Side-chain substitutions in a minibinder against a RidA family protein

The target was a RidA family protein from Enterobacteriaceae. Its binding site comprised one face of a helix, the edge of a neighboring strand and the surrounding loops.

Target sequence: MTAEGEPVYGTVTEQTLNIMHAVTKTLNRAGASLNDVVRVQVWLSDMKYFAEFNRAYGSFFHEVYPSRTVTSSTLAFGMDVEIEIQATNPGNK

Starting binder, 88 residues: STRLERIERILNRALRALVAEALAQGDLSWIVVPEFEPSVTAEEIDGDPAVGRRVLEAGLRYLESMFLNVSPAEIERIRARALAEFAQ

Predicted starting complex, target first:
Amino acid sequence: MTAEGEPVYGTVTEQTLNIMHAVTKTLNRAGASLNDVVRVQVWLSDMKYFAEFNRAYGSFFHEVYPSRTVTSSTLAFGMDVEIEIQATNPGNK
Amino acid sequence: STRLERIERILNRALRALVAEALAQGDLSWIVVPEFEPSVTAEEIDGDPAVGRRVLEAGLRYLESMFLNVSPAEIERIRARALAEFAQ
């Protein structure tokens, strides 16, 4: 875990916002944006978090939503949210 | 403040390199988990290079875990460059 053994992840909302900001940062490094995302895979530690997750996640998209799959799975280190992103390469037209 | 700022610059450069390698494969596909920061203060980081190195290594491990389509050899080159840069 940490050197101190005390992970700090916060609520599902906080974890989702942290992830989506990191996604945006990686996309920006690639010369892309969230509009280039074509596939999203989500793992939640428990489906009871779906509504909370979805509200935070949905705040990043306005008109076009990528294909998305949400499932549940035990996640490492007490995390509640894990996301895999696939985006088109901005050089592919 | 200064050592931490330097770590952040090195991590941003490493991220750019990882993204460039991933784009060379055609697709940008990666896994993202909540970012986890070591429980150390900026004063502790500035006061001890060994603490700073461990923080950099944790950051590199986080970034490296995201990119499934970047070869181990490229990951090692990016990591080695980052660590060498920090040691200067």

In the starting complex, the binder's first helix lay against target Lys25, Arg29 and Ala30, while a binder strand paired with the backbone of target Ile83 and Ile85. Each mutant was made from, and compared with, the best design so far, called the template. Substitutions were always in the binder. All structures and outcomes were computed, and none was tested experimentally.

1. Asparagine in place of Pro34 scored below the template. At the end of the binder strand, proline had nestled among target Tyr9, Gln15, Ile19 and Met79. The mutant could not be placed reliably, but a polar amide was probably a poor replacement for a nonpolar ring in this largely hydrophobic pocket.

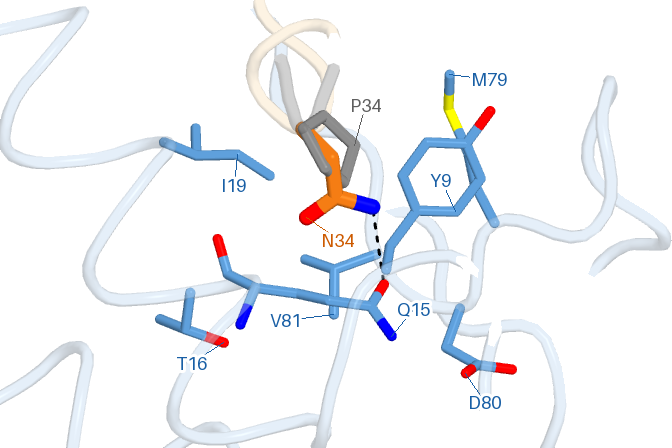
Asparagine (orange) in place of Pro34 (gray), with target residues including Tyr9, Gln15, Ile19 and Met79 in blue. Each close-up shows one of several predicted models, with close polar atoms joined by dashes; a bond that most other predictions lack is treated as absent in the text.

2. Aspartate in place of Leu23 was predicted to be strongly deleterious. This first-helix leucine had rested on target Ala30, its backbone hydrogen-bonded to target Asn89. No dependable complex emerged, perhaps because covering alanine with a carboxylate would strip water from the charge without compensation.

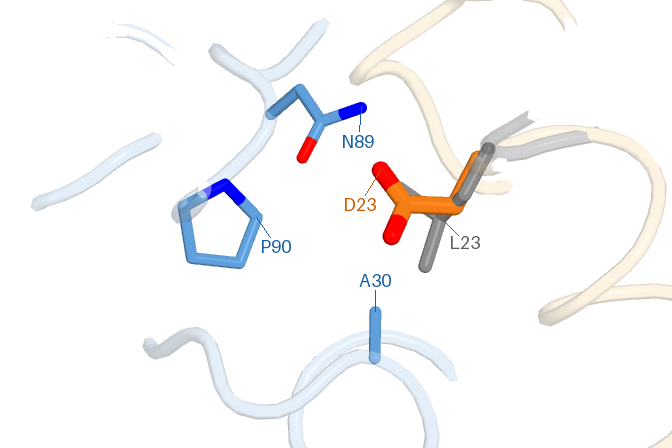
Aspartate in place of Leu23, overlaid on the template near target Ala30, Asn89 and Pro90.

3. Tyrosine in place of Pro34, with arginine in place of Ser39, scored far below the template. The binding arrangement became uncertain. Ser39, in a loop, had no lasting target contact, so the likelier cause was an aromatic ring too large for the proline's pocket, although this pair did not separate the effects.

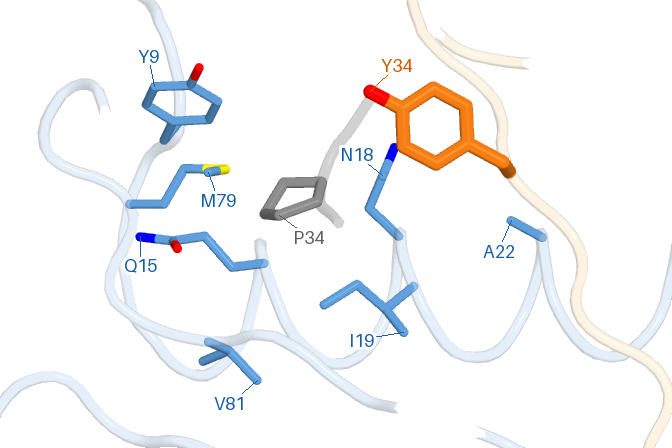
Tyrosine in place of Pro34, overlaid on the template near target Tyr9, Gln15, Ile19 and Met79.

4. Tryptophan in place of Val19 was predicted to be highly damaging. Valine had sat where the first helix met target Arg29 and Ala30. The mutant's position was unresolved, but a bulky indole plausibly could not fit between such closely apposed helices.

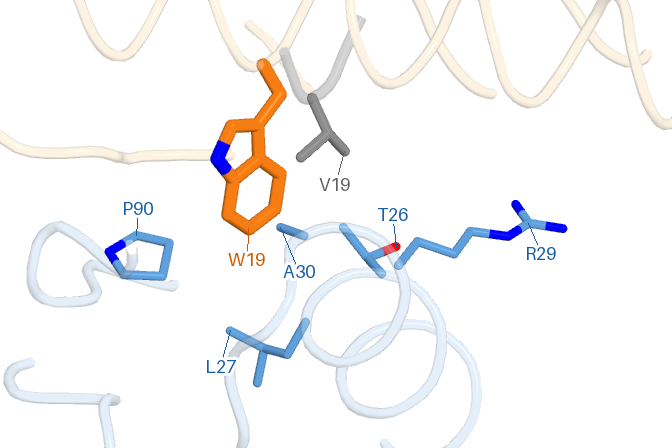
Tryptophan in place of Val19, near target Thr26, Arg29 and Ala30.

5. Methionine in place of Val32 and histidine in place of Phe36 together scored below the template. The strand valine had contacted target Ile19 and Val23, and the loop phenylalanine target Pro7 and Tyr9. Extra length at one site or polarity at the other could have disturbed the packing, but there was no trustworthy structure to tell.

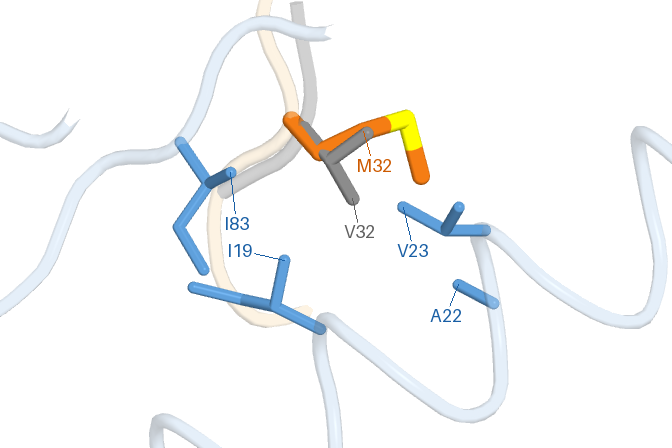
Methionine in place of Val32, near target Ile19, Ala22, Val23 and Ile83.

6. Tryptophan in place of Val19, with leucine in place of Glu35, was predicted to be strongly deleterious. No reliable binding mode was found. Loop residue Glu35 had bonded to target Asn18 through its backbone, which leucine could also supply, and the tryptophan alone had already caused a large drop.

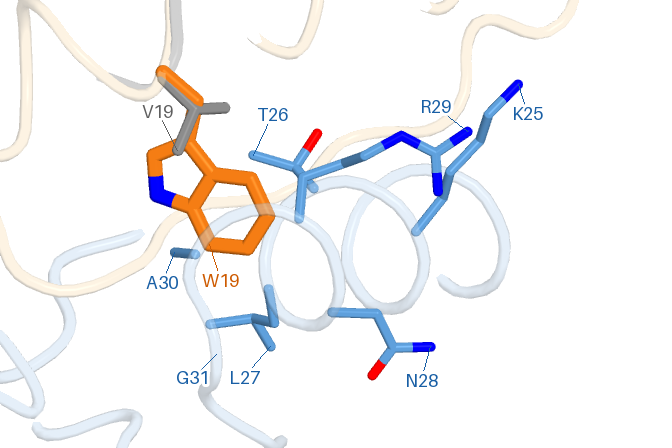
Tryptophan in place of Val19, overlaid on the template beside target Lys25 through Gly31.

7. Leucine in place of Val32, tyrosine in place of Val33 and phenylalanine in place of Pro34 scored far below the template. These compact strand residues had fitted against a surface including target Ile19, Val23 and Met79. Enlarging all three may have crowded the strand away, though the mutant's geometry was too uncertain to confirm it.

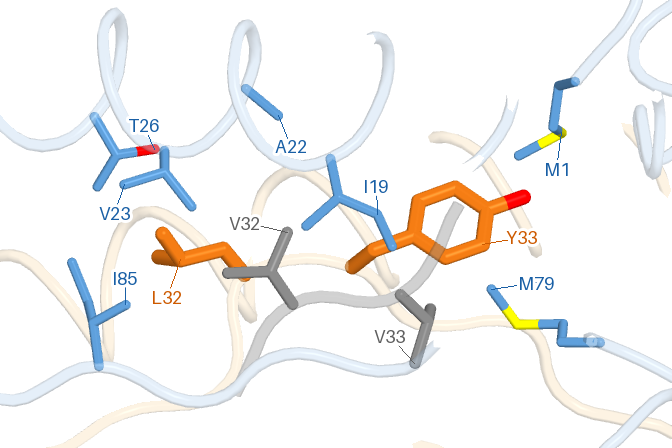
Leucine in place of Val32 and tyrosine in place of Val33, near target Ile19, Val23 and Met79.

8. Aspartate in place of Asn12 was predicted to be beneficial. On the first helix, a hydrogen bond to target Lys25 gave way to a salt bridge with target Arg29. Aspartate has nearly the same shape as asparagine, so the gain probably came from offering negative charge to this basic patch. The mutant became the template.

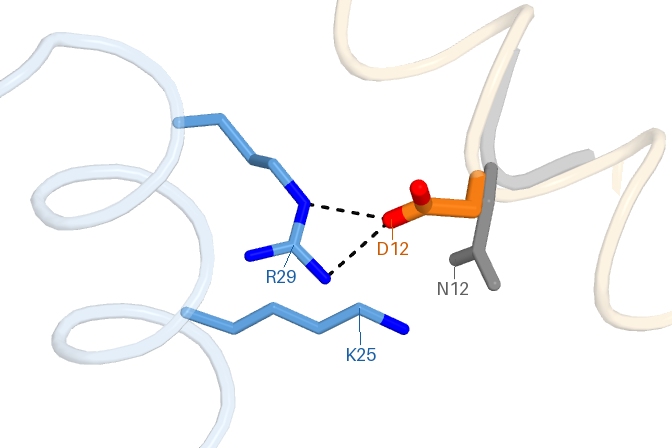
Aspartate in place of Asn12, near target Lys25 and Arg29.

9. Glutamate in place of Arg16, with histidine in place of Val32, was predicted to be highly damaging. Glutamate removed a positive charge beside target Arg29 but made little contact with it. Histidine kept valine's contacts and also reached target Ala22, while binder Leu15, Val19 and Phe67 each lost a contact with the target helix. The larger, more polar ring may have wedged the surfaces apart, but neither substitution was tested alone.

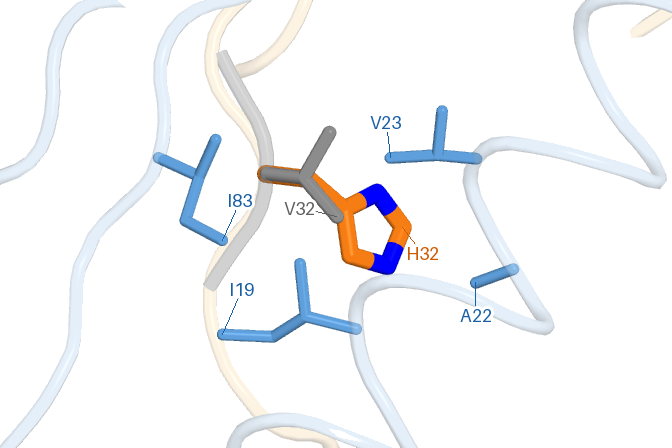
Histidine in place of Val32, near target Ile19, Ala22, Val23 and Ile83.

10. Arginine in place of Ser39 was predicted to be neutral and was not kept. Serine had only grazed target Met1, and arginine found no stable partner. This indifference pointed to the tyrosine as the problem in mutant 3.

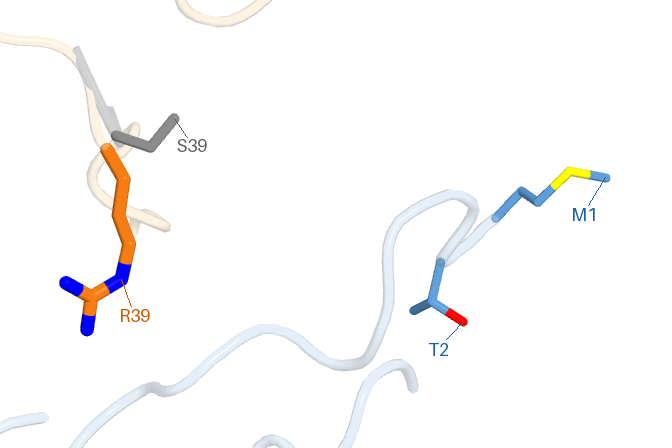
Arginine in place of Ser39, near target Met1 and Thr2.

11. Threonine in place of Tyr62 scored below the template. A marginal contact between the binder's third helix and target Ala22 disappeared, and binder Leu15 lost touch with target Lys25. These small changes did not readily explain the result; tyrosine may have supported the binder's own fold.

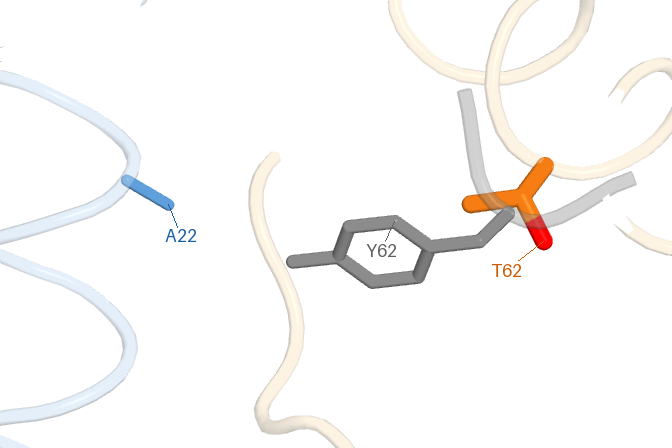
Threonine in place of Tyr62, near target Ala22.

12. Lysine in place of Asp12 and tyrosine in place of Phe36 were together predicted to be strongly deleterious. Tyrosine retained target Pro7 and Tyr9 and added Met1. Lysine, however, replaced the salt bridge to target Arg29 with two neighboring positive charges, and binder Arg16 no longer lay against that arginine. Repulsion was the likelier explanation.

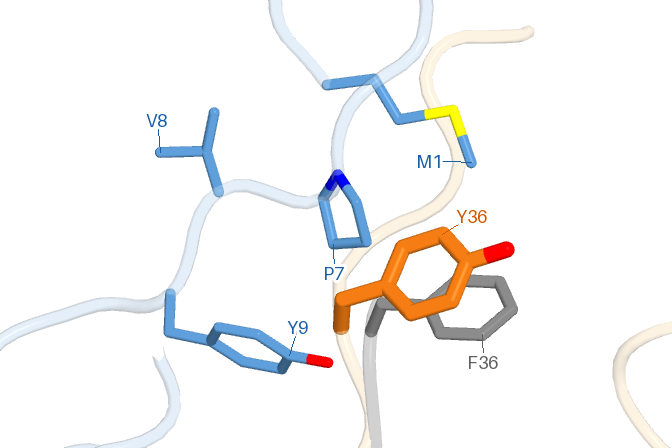
Tyrosine in place of Phe36, near target Met1, Pro7, Val8 and Tyr9.

13. Aspartate in place of Arg16, with arginine in place of Ile31, scored above the template. Asp16 turned a like-charge encounter with target Arg29 into a salt bridge, and binder Asp12 now paired with target Lys25. On the strand, isoleucine had lain against target Glu82 and Glu84, whereas arginine formed a salt bridge with Glu82. Both substitutions complemented the local charge, so either could have helped, and both entered the template.

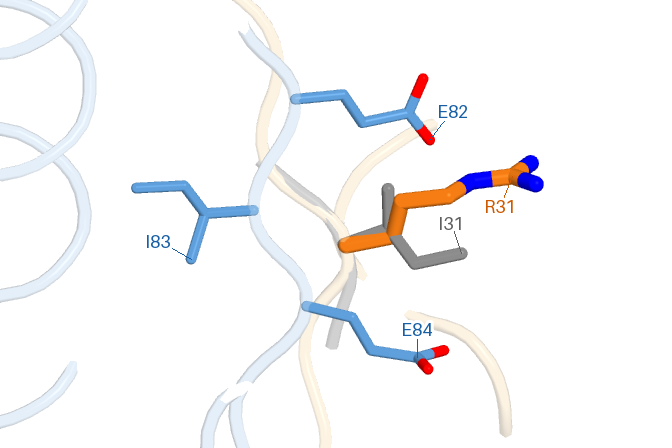
Arginine in place of Ile31, near target Glu82, Ile83 and Glu84.

14. Glutamate in place of Asp12, with arginine in place of both Ser29 and Val33, was predicted to be damaging. The new strand arginines formed salt bridges with target Glu84 and Glu82, respectively. However, Glu12 lost the bridge to target Lys25, and binder Leu28 and Met66 lost packing contacts. The added ion pairs apparently did not offset the costs.

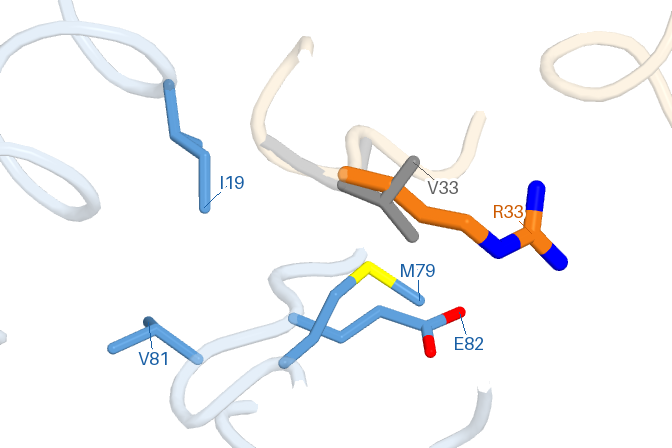
Arginine in place of Val33, near target Met79 and Glu82.

15. Alanine in place of Leu28, phenylalanine in place of Trp30 and isoleucine in place of Glu35 scored below the template. All three kept their backbone hydrogen bonds. Phenylalanine gained contact with target Val23 and isoleucine leaned on target Asn18, but alanine gave up leucine's packing against target Ala87. That loss, in the loop before the strand, may have outweighed the gains.

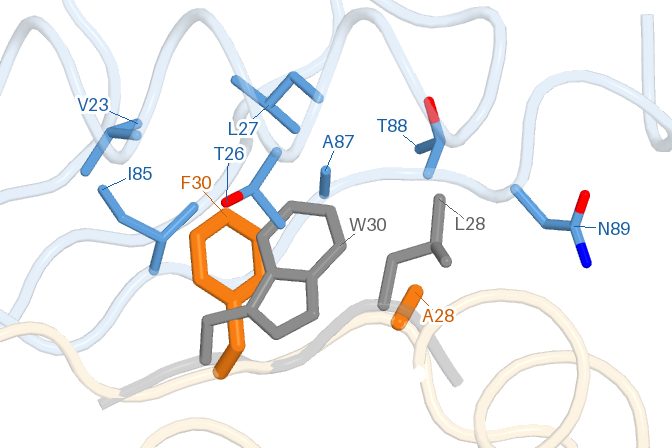
Phenylalanine in place of Trp30 and alanine in place of Leu28, near target Val23, Ile85 and Ala87.

16. Leucine in place of Trp30 was predicted to be advantageous. The smaller strand residue still met target Thr26 and Ile85, though no longer Leu27. Nearby, binder Leu23 and Gly26 regained contacts with target Asn89 and binder Asp27 reached target Thr88, while binder Leu28 lost its packing against target Ala87. Removing the indole perhaps let this region settle more comfortably. Leu30 was carried forward.

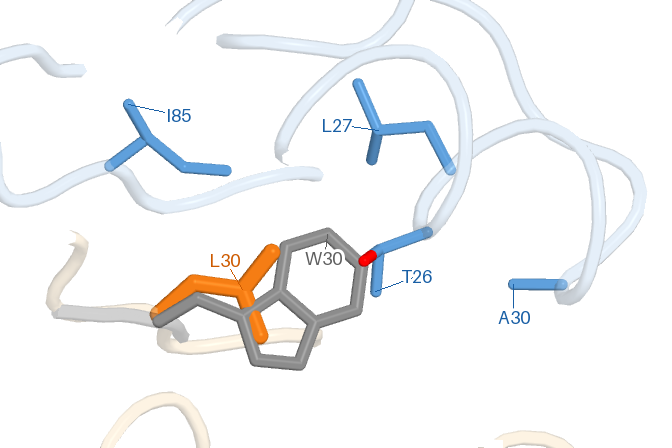
Leucine in place of Trp30, near target Thr26, Leu27, Ala30 and Ile85.

17. Proline in place of Val33 was predicted to be tolerated, scoring about level with the template, which stayed unchanged. Like valine, it touched target Met79 and Glu82, and binder Tyr62 gained contact with target Ala22. Proline often disrupts strands because it lacks an amide hydrogen, but Val33 had made no backbone hydrogen bond to the target.

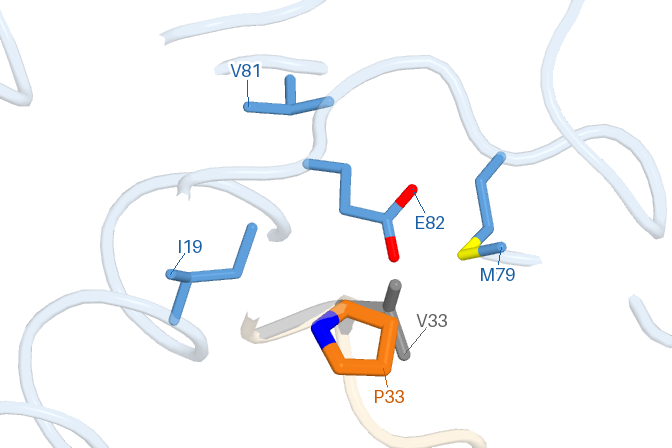
Proline in place of Val33, near target Met79 and Glu82.

18. Phenylalanine in place of Leu30, proline in place of Phe36 and arginine in place of Leu68 scored above the template. Phenylalanine added target Val23 and Leu27 to leucine's contacts. Proline kept only target Pro7 and Tyr9, but adjacent binder Glu37 gained a backbone hydrogen bond with target Val8. Loop residue Arg68 gave up leucine's contact with target Glu84. Fuller hydrophobic packing or a stiffer loop could have explained the gain, and all three substitutions were kept.

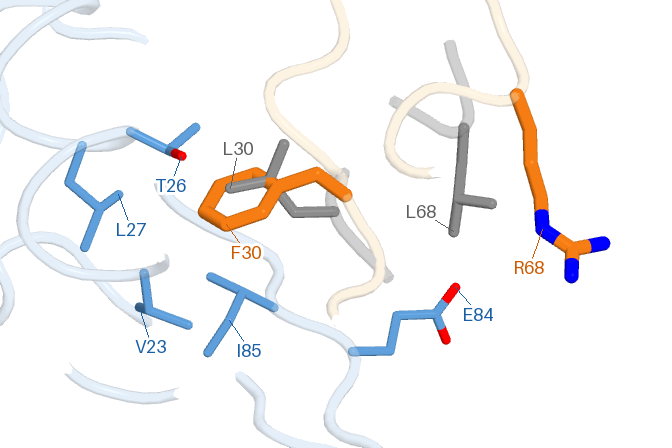
Phenylalanine in place of Leu30 and arginine in place of Leu68, near target Val23, Leu27, Glu84 and Ile85.

19. Lysine in place of Ser29, tryptophan in place of Phe30 and arginine in place of Glu37 were predicted to be deleterious. Lysine rested against target Glu84, and arginine converted a like-charge approach to target Glu14 into a salt bridge. Yet tryptophan lost target Val23, and binder Leu15 lost target Thr26. A poorly fitting indole would agree with mutant 16, though it was not isolated here.

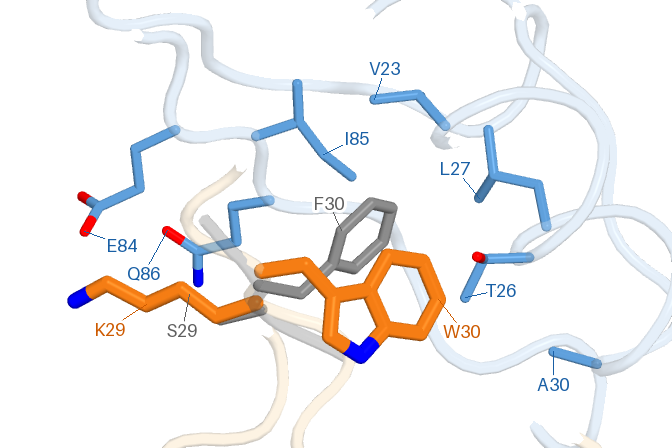
Tryptophan in place of Phe30 and lysine in place of Ser29, near target Val23, Thr26, Glu84 and Ile85.

The best design was mutant 18, which scored far above the start and had a confidently predicted interface. It carried Asp12, Asp16, Phe30, Arg31, Pro36 and Arg68.

Final sequence: STRLERIERILDRALDALVAEALAQGDLSFRVVPEPEPSVTAEEIDGDPAVGRRVLEAGLRYLESMFRNVSPAEIERIRARALAEFAQ

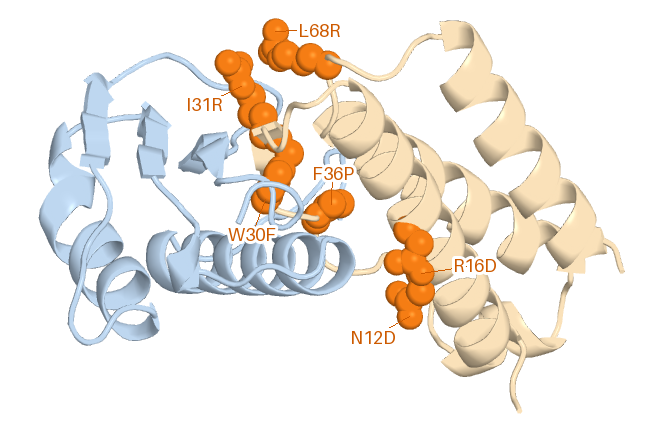
The final complex, with the target pale blue, the binder pale orange and side chains differing from the start as orange spheres.

Against this target, the predictions favored a binder whose backbone at positions 28, 30 and 32 paired with target Ala87, Ile85 and Ile83, supported by nonpolar side chains of suitable size. Compact Val32 and Pro34 covered the surface around target Ile19. At position 30, leucine was preferred to tryptophan, and phenylalanine served in the best combination. Pro36 lay against target Pro7 and Tyr9, and position 33 accepted valine or proline.

On the first helix, the predictions favored small Val19 and nonpolar Leu23 over target Ala30, with aspartates at 12 and 16 facing target Lys25 and Arg29. Binder Arg31 likewise complemented target Glu82, although of these three charges only Asp12 was introduced alone. The predictions argued against bulk at 19, an acid at 23 and trimming Tyr62 to threonine. They also disfavored, mostly on the evidence of combined substitutions, positive charge at 12 and larger or polar residues at 32 and 34. Extra salt bridges did not rescue mutants that also lost existing packing.